# Fitting a minibinder to a helical patch on an SCP2 domain

How do you cover a greasy patch without stranding the polar groups around it? That is the problem posed by this site on a bacterial SCP2 domain-containing protein, where phenylalanine and isoleucine share a helix with serine and aspartate. Burying hydrocarbon is favorable, but a polar group that gives up its water needs a new partner.

Here we compare variants of a 66-residue helical minibinder, each against the best so far, called the working design. All structures and outcomes are computed predictions, untested by experiment.

Target sequence: MEFTALLSFLVSIFDGAAKTNENFKKFLMGHECAIVIKTKDNKLGKRFIFKGGQFSADDALSDFDAAMVWSDETTAFNGMKDGEEGIKRALQNHFVSIDGKVHDFTWFGAVLKFCTT

Starting binder: SLEETLETVRYAAYLVYHKFRTGEGGKTREETLEILDEHESVAIKVFGDDDRIREVFDNFKKLVRQ

Here is the predicted structure of the unmutated complex.
């Protein structure tokens, strides 16, 4: 499915950047958190883990500092493919909600911006 | 900018290739090519259809096939 493919693509980007981009490595040293991106029904998602200046990911949908909770997978893909502006529109339209620590979500936004702009 | 977009897609393609070369991901050559095709499809939808994005993925697919 397109949402799962998008999450896999993001994992590859972050993992690749964390291994090869010295500025990204330095950026990752500044904060530690676990972020989940998932659908409300808990059927699809991924956990993104930033610890010790390193990045990893797994399929856990619990035990997070913040979660991006999308109404469904089609809405999630359509919002996230448009980056920051797509996510902003989705928040305004209540297609996605944030569960957990706003500071950690803001940090994750900076990670996305670093690697996709 | 296009330059930043190309760097982003290279990160993803490089990772997939690197895991294949090192054996880290445990993927066959065919599975690796499928992952690159999937990433290319997503990249086109996210960043727009551009020959230079396709070229990044084509280059890594060529390396995987060798």
């Amino acid at each position: 499915m397109e949402f799962t493919a998008l999450l896999s693509f993001l994992v590859s980007i972050f993992d690749g950047a964390a291994k090869t981009n010295e500025n990204f490595k330095k950026f990752l040293m500044g904060h530690e958190c676990a972020i989940v991106i998932k659908t409300k029904d808990n059927k699809l998602g991924k956990r993104f883990i930033f610890k010790g200046g390193q990045f990893s990911a797994d399929d856990a949908l619990s035990d997070f500092d913040a979660a991006m909770v999308w109404s469904d997978e089609t809405t999630a893909f359509n919002g996230m493919k448009d980056g920051e502006e797509g996510i902003k529109r989705a928040l305004q339209n209540h297609f996605v909600s944030i569960d957990g620590k706003v500071h950690d979500f803001t940090w994750f936004g900076a990670v996305l911006k670093f690697c996709t702009t | 900018s296009l330059e930043e977009t190309l760097e982003t897609v290279r990160y993803a393609a490089y990772l997939v290739y690197h895991k294949f070369r090192t054996g880290e991901g445990g993927k066959t050559r065919e599975e690796t090519l499928e992952i690159l095709d999937e990433h290319e499809s997503v990249a086109i939808k996210v960043f727009g259809d551009d020959d230079r994005i396709r070229e990044v993925f084509d280059n890594f697919k060529k390396l995987v096939r060798q």

## 1. T8R and A43L

Does pairing T8R with A43L improve or worsen predicted binding? It worsens it greatly. In the starting binder, Thr8 on helix 1 rests against target Ile13 and hydrogen-bonds to the backbone of Cys115, while Ala43 on helix 2 meets target Phe9. The candidate cannot be placed reliably. Both mutations add bulk, so crowding is plausible, but neither can be blamed alone.

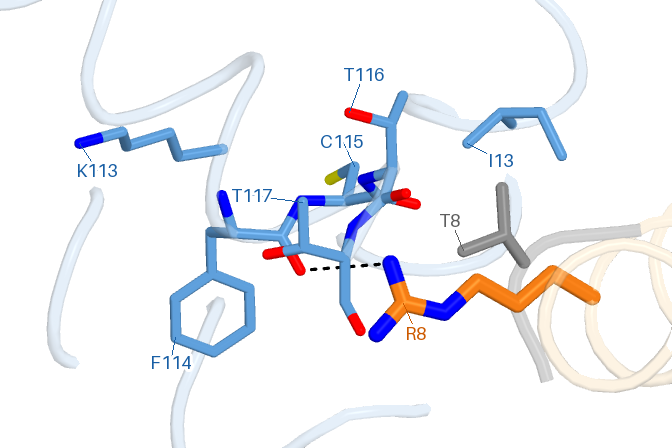
T8R near target Ile13 and Cys115, with the old side chain gray, the new one orange and target residues blue. The close-ups each come from a single predicted structure, whose polar contacts are dashed; only those that persist from model to model count as bonds in the text.

## 2. F47E and F57Y

Do F47E and F57Y compromise recognition of the target? Yes, predicted recognition suffers badly. The binder's Phe47, on helix 2, lies against target Phe9, which Phe57 on helix 3 only grazes. No dependable pose emerges with the mutations. A carboxylate is a poor companion for a greasy ring, making F47E the likelier culprit, though the pair is not separated.

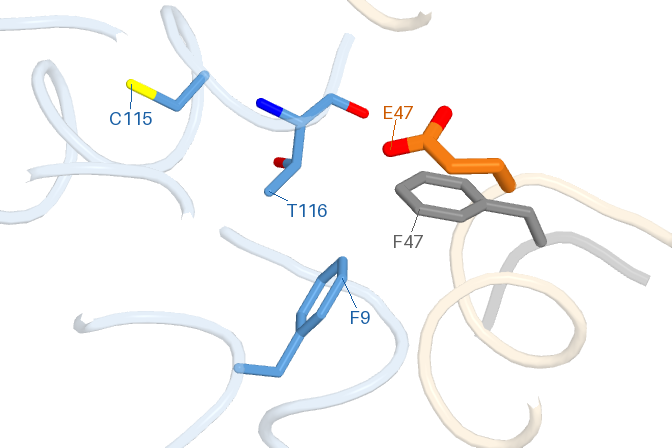
F47E with target Phe9, Cys115 and Thr116.

## 3. E7R

Does E7R undermine what the working design does well? Yes, severely, according to the prediction. Glu7 on binder helix 1 only brushes target Asn21, yet reversing its charge leaves the binder's placement uncertain. So faint a contact does not explain the loss. The starting sequence remains the working design.

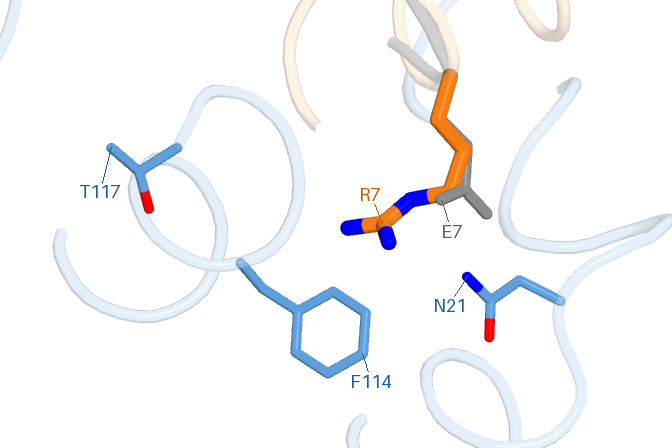
E7R laid onto the earlier design's pose, near target Asn21, Phe114 and Thr117.

## 4. L15H

Is L15H expected to help or hurt binding? It helps a great deal. Leu15 on binder helix 1 lies against target Ser12, Asp15 and Gly16, a rather polar setting for a hydrocarbon. Histidine keeps the Ser12 and Asp15 contacts, and its polar ring probably suits them better. The gain comes even though binder Lys19 loses its salt bridge to target Asp15. L15H is carried forward.

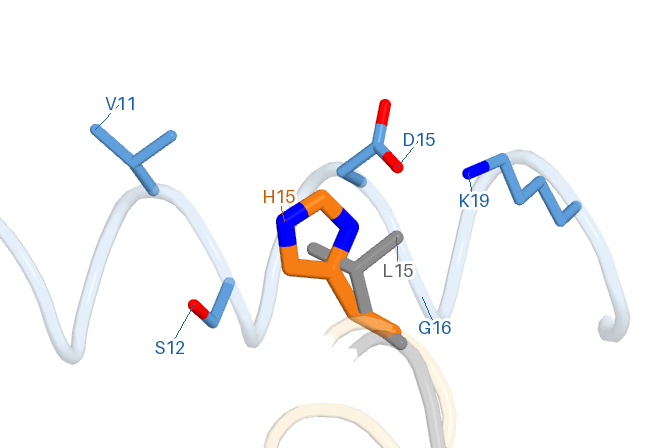
L15H among target Ser12, Asp15, Gly16 and Lys19.

## 5. E38W

Does E38W impair recognition? Yes, the predicted damage is large. Glu38 on binder helix 2 sits against target Ala5, and with tryptophan there, no convincing arrangement of the complex appears. The indole may be too big for the spot, or the glutamate's charge may matter in ways its contact does not reveal.

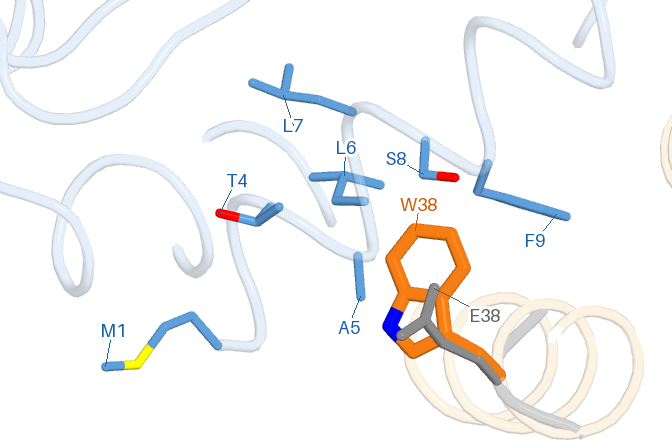
E38W laid onto the earlier design's pose, beside target Ala5, Ser8 and Phe9.

## 6. E38L

Does E38L undercut the working design? Yes, it is predicted to fare far worse. Where the binder's Glu38 touches target Ala5, leucine finds no lasting contact, and the binder shifts. Since leucine fails as well as tryptophan, size alone is an unlikely explanation. This position may prefer a polar or charged residue, and Glu38 stays.

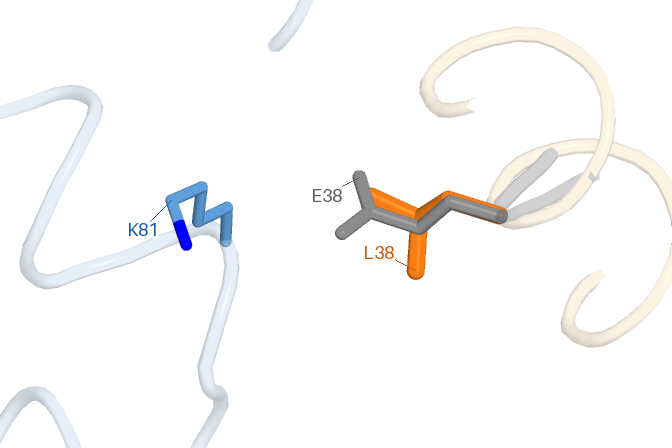
E38L with target Lys81, the old binder laid onto the new pose.

## 7. V46Y

Does V46Y strengthen or weaken modelled binding? It weakens it sharply. Val46 on binder helix 2 leans on target Lys81. Tyrosine keeps that contact and also reaches target Leu6, so the contacts alone do not account for the decline. Perhaps the ring fits less comfortably than compact valine: touching more of the target need not mean fitting it better.

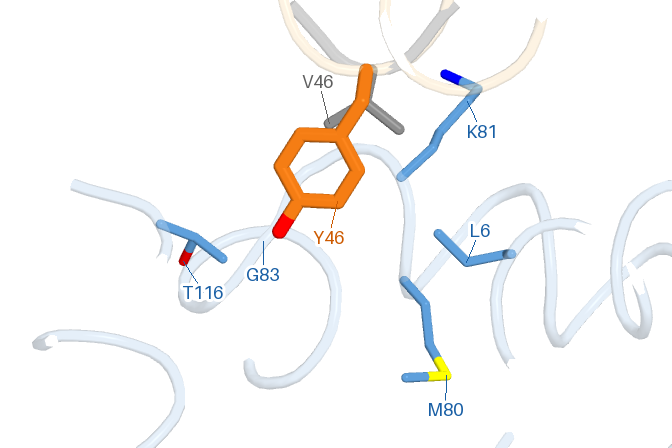
V46Y near target Leu6, Lys81 and Thr116.

## 8. K45W

Is recognition compromised by K45W? Yes, it is predicted to decline. Lys45 on binder helix 2 does two jobs, forming a salt bridge with target Glu2 and resting against Phe77. Tryptophan touches both residues but has no charge to offer the glutamate. The missing ion pair is the likely cost, and lysine is retained.

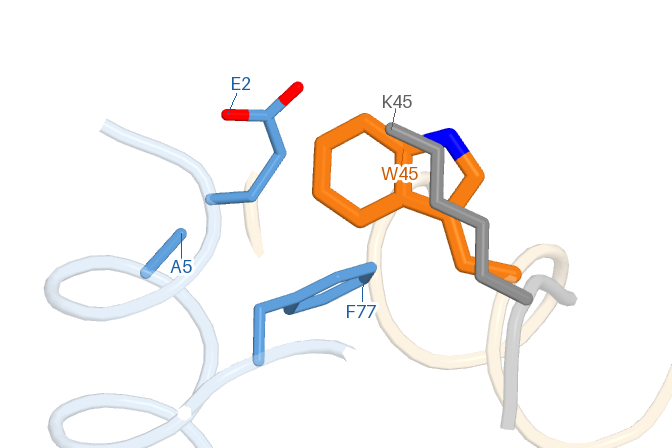
K45W with target Glu2, Ala5 and Phe77.

## 9. H39W

Does H39W erode the working design's strengths? Yes, the computed setback is large. His39 on binder helix 2 nestles among target Ser8, Phe9 and Ser12, and hydrogen-bonds to that last serine. The tryptophan candidate has no trustworthy pose. Its larger ring presumably cannot reproduce this combination of close fit and polar pairing.

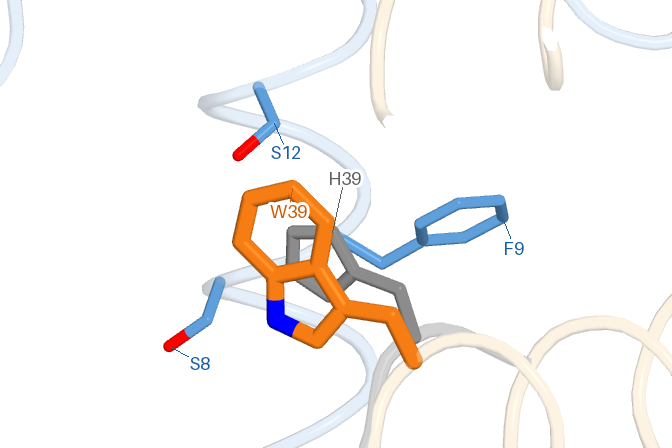
H39W beside target Ser8, Phe9 and Ser12.

## 10. H39I and A43L

Do H39I and A43L together make predicted binding better or worse? Much worse. Both original binder residues contact target Phe9 from helix 2, and after the mutations the complex has no well-defined arrangement. Isoleucine cannot make histidine's hydrogen bond to target Ser12, and leucine may crowd Phe9. A43L has now appeared in two poor candidates, but always in company, so its own effect is unknown.

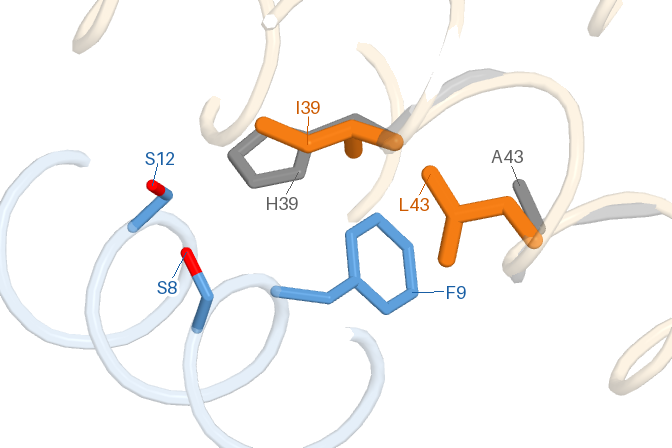
H39I and A43L laid onto the earlier design's pose, with target Ser8, Phe9 and Ser12.

## 11. Y11H and V46Y

Does recognition suffer with Y11H and V46Y? Yes, the prediction is far poorer. Tyr11 on binder helix 1 spans target Ile13, Gly16, Ala17 and Asn21, hydrogen-bonding to Asn21. Histidine keeps Gly16 and Ala17 and bonds to target Thr20 instead, while binder Tyr14 loses its contact with Thr20.

On helix 2, the new Tyr46 touches target Leu6, Lys81 and Thr116. Because V46Y is already very costly alone, we cannot tell what the histidine's shorter reach adds to the damage.

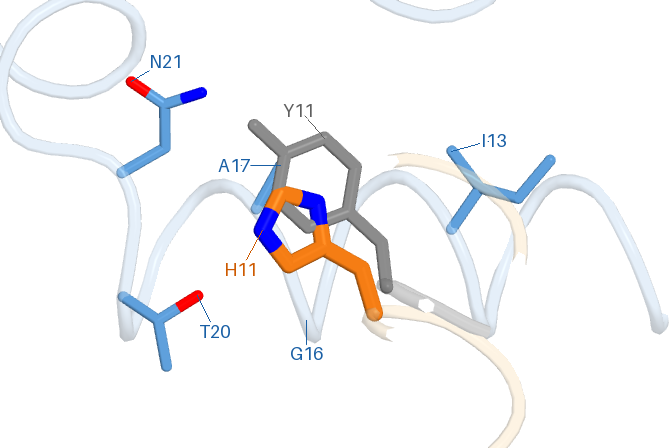
Y11H with target Ile13, Gly16, Ala17, Thr20 and Asn21.

## 12. E4A and H15S

Do E4A and H15S undermine the working design? No, they are predicted to build on it. Both lie on binder helix 1. Ala4 touches target Thr117, as glutamate does before it. Ser15 keeps histidine's contacts with target Ser12 and Asp15 and adds a hydrogen bond to Asp15. Meanwhile, Glu24 in a binder loop gains a salt bridge to target Lys19, although it also comes near the like-charged Asp15.

A small hydroxyl donor is a natural partner for a carboxylate, which may explain the gain, but neither mutation can claim it alone. Both enter the working design.

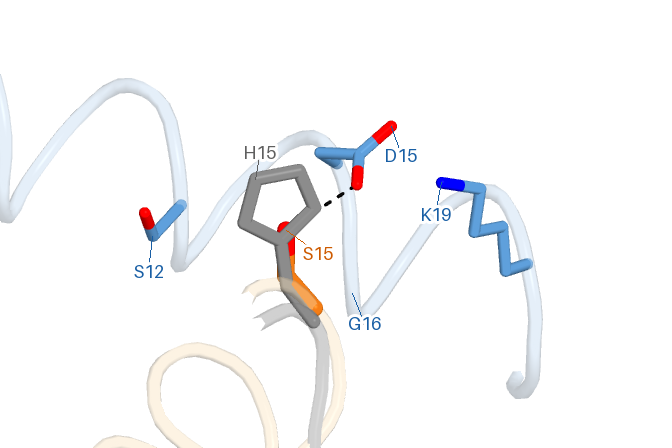
H15S among target Ser12, Asp15, Gly16 and Lys19.

## 13. Y11E

Does Y11E raise or lower predicted affinity? It lowers it steeply. The binder's Tyr11 covers the target from Ile13 to Asn21, whereas glutamate hydrogen-bonds to target Ser12 and sits near the negative Asp15. The whole binder shifts: Ala4 leaves target Thr117, Thr8 loses its bond to target Cys115 while gaining contacts with Phe9 and Ser12, and binder Lys19 approaches target Lys46. Lost aromatic packing and charge repulsion probably outweigh the new hydrogen bonds.

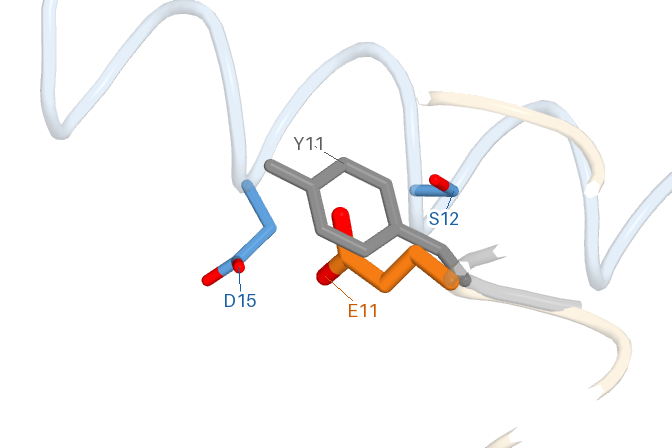
Y11E near target Ser12 and Asp15, the old binder laid onto the new pose.

## 14. A12S

Does A12S compromise recognition? No, predicted recognition is essentially unchanged. Ala12 on binder helix 1 tucks against target Phe9, Ser12 and Ile13. Serine keeps the first two and hydrogen-bonds to the target's Ser12, but gives up Ile13. The polar gain and packing loss may roughly cancel, and alanine stays.

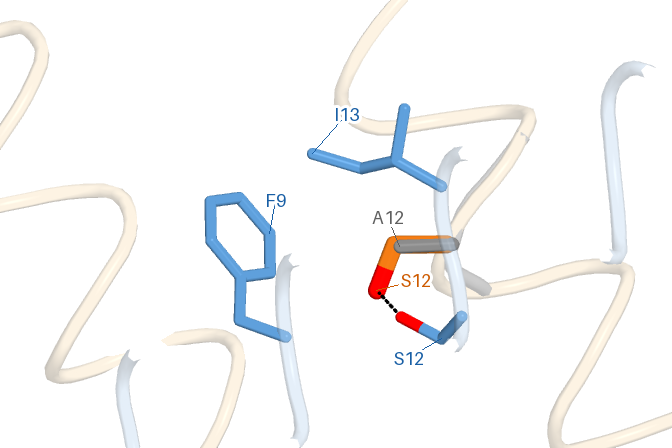
A12S with target Phe9, Ser12 and Ile13.

## 15. S15K and H18W

Do S15K and H18W set the working design back? Yes, by a wide predicted margin. On binder helix 1, Ser15 hydrogen-bonds to target Asp15 and His18 rests against target Lys19. With both replaced, no reliable pose is found. Lysine might seem a good match for aspartate, but both mutations add bulk, and either could disrupt the fit.

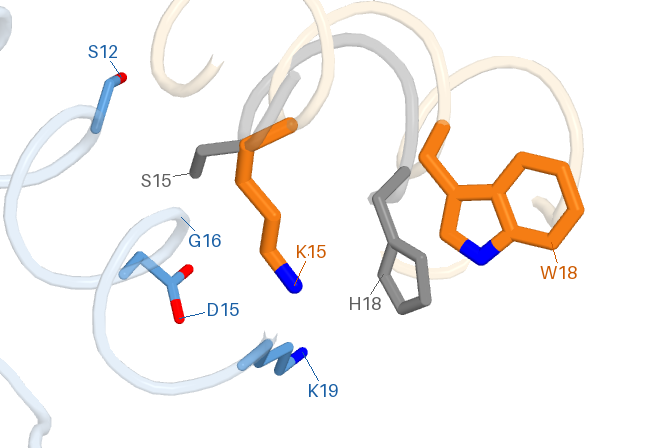
S15K and H18W near target Ser12, Asp15, Gly16 and Lys19.

## 16. E7R and K62R

Does E7R with K62R improve or worsen predicted binding? Neither; it looks neutral. The binder's Glu7 barely reaches target Asn21, while Arg7 hydrogen-bonds to the backbone of target Thr117. Position 62 on binder helix 3 makes no persistent contact with either side chain.

E7R alone is very damaging in the starting design, so context seems to matter. The difference could lie in the mutations at positions 4 and 15, or in K62R. The working design is unchanged.

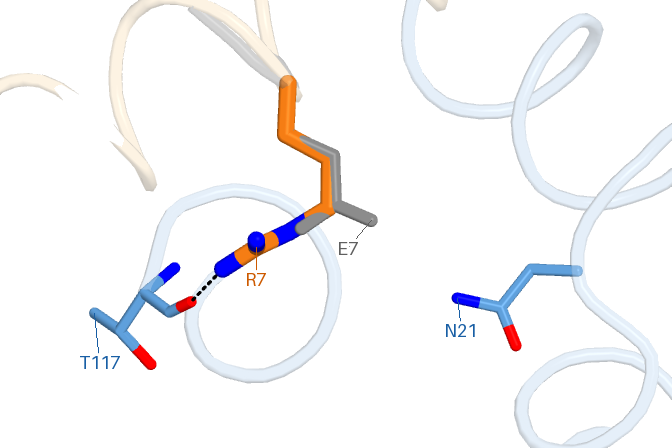
E7R beside target Asn21 and Thr117.

## What this target wants from a binder

The best design overall is candidate 12, which differs from the start by E4A and L15S. It is predicted to bind far better than the start, with a confidently modelled interface.

Final binder: SLEATLETVRYAAYSVYHKFRTGEGGKTREETLEILDEHESVAIKVFGDDDRIREVFDNFKKLVRQ

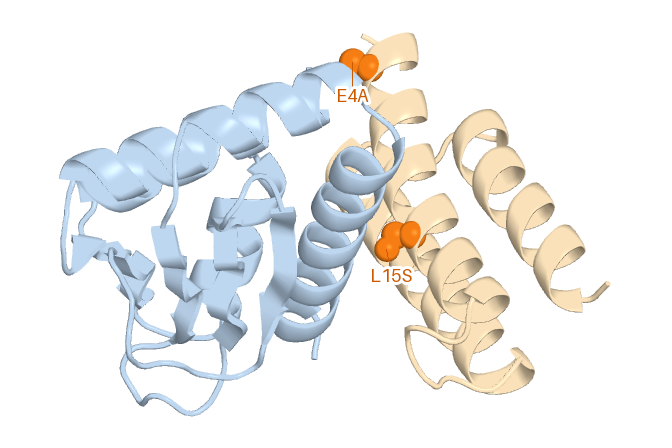
The final complex, with the target pale blue, the binder pale orange and the side chains changed by E4A and L15S as orange spheres.

The predictions favor two binder helices fitted closely around target Phe9 and Ile13. On helix 1, they favor Thr8 bonding to the backbone of target Cys115, a broad aromatic residue at position 11, and a small one, alanine or serine, at 12. Position 15, facing target Asp15, does best with a modestly sized polar side chain: histidine far outperforms leucine, and serine features in the best design.

On helix 2, His39 combines packing with a hydrogen bond to target Ser12, while nonpolar Val42, Ala43 and Phe47 surround target Phe9, although none of those three is varied alone. The predictions also favor keeping Glu38, a compact Val46 and a positive Lys45 opposite target Glu2.

They argue against large rings at binder positions 38, 39, 45 and 46, leucine at 38, and negative charge at 11 or, less certainly, 47. Across this site, matching size and polarity is predicted to serve better than adding hydrophobic bulk.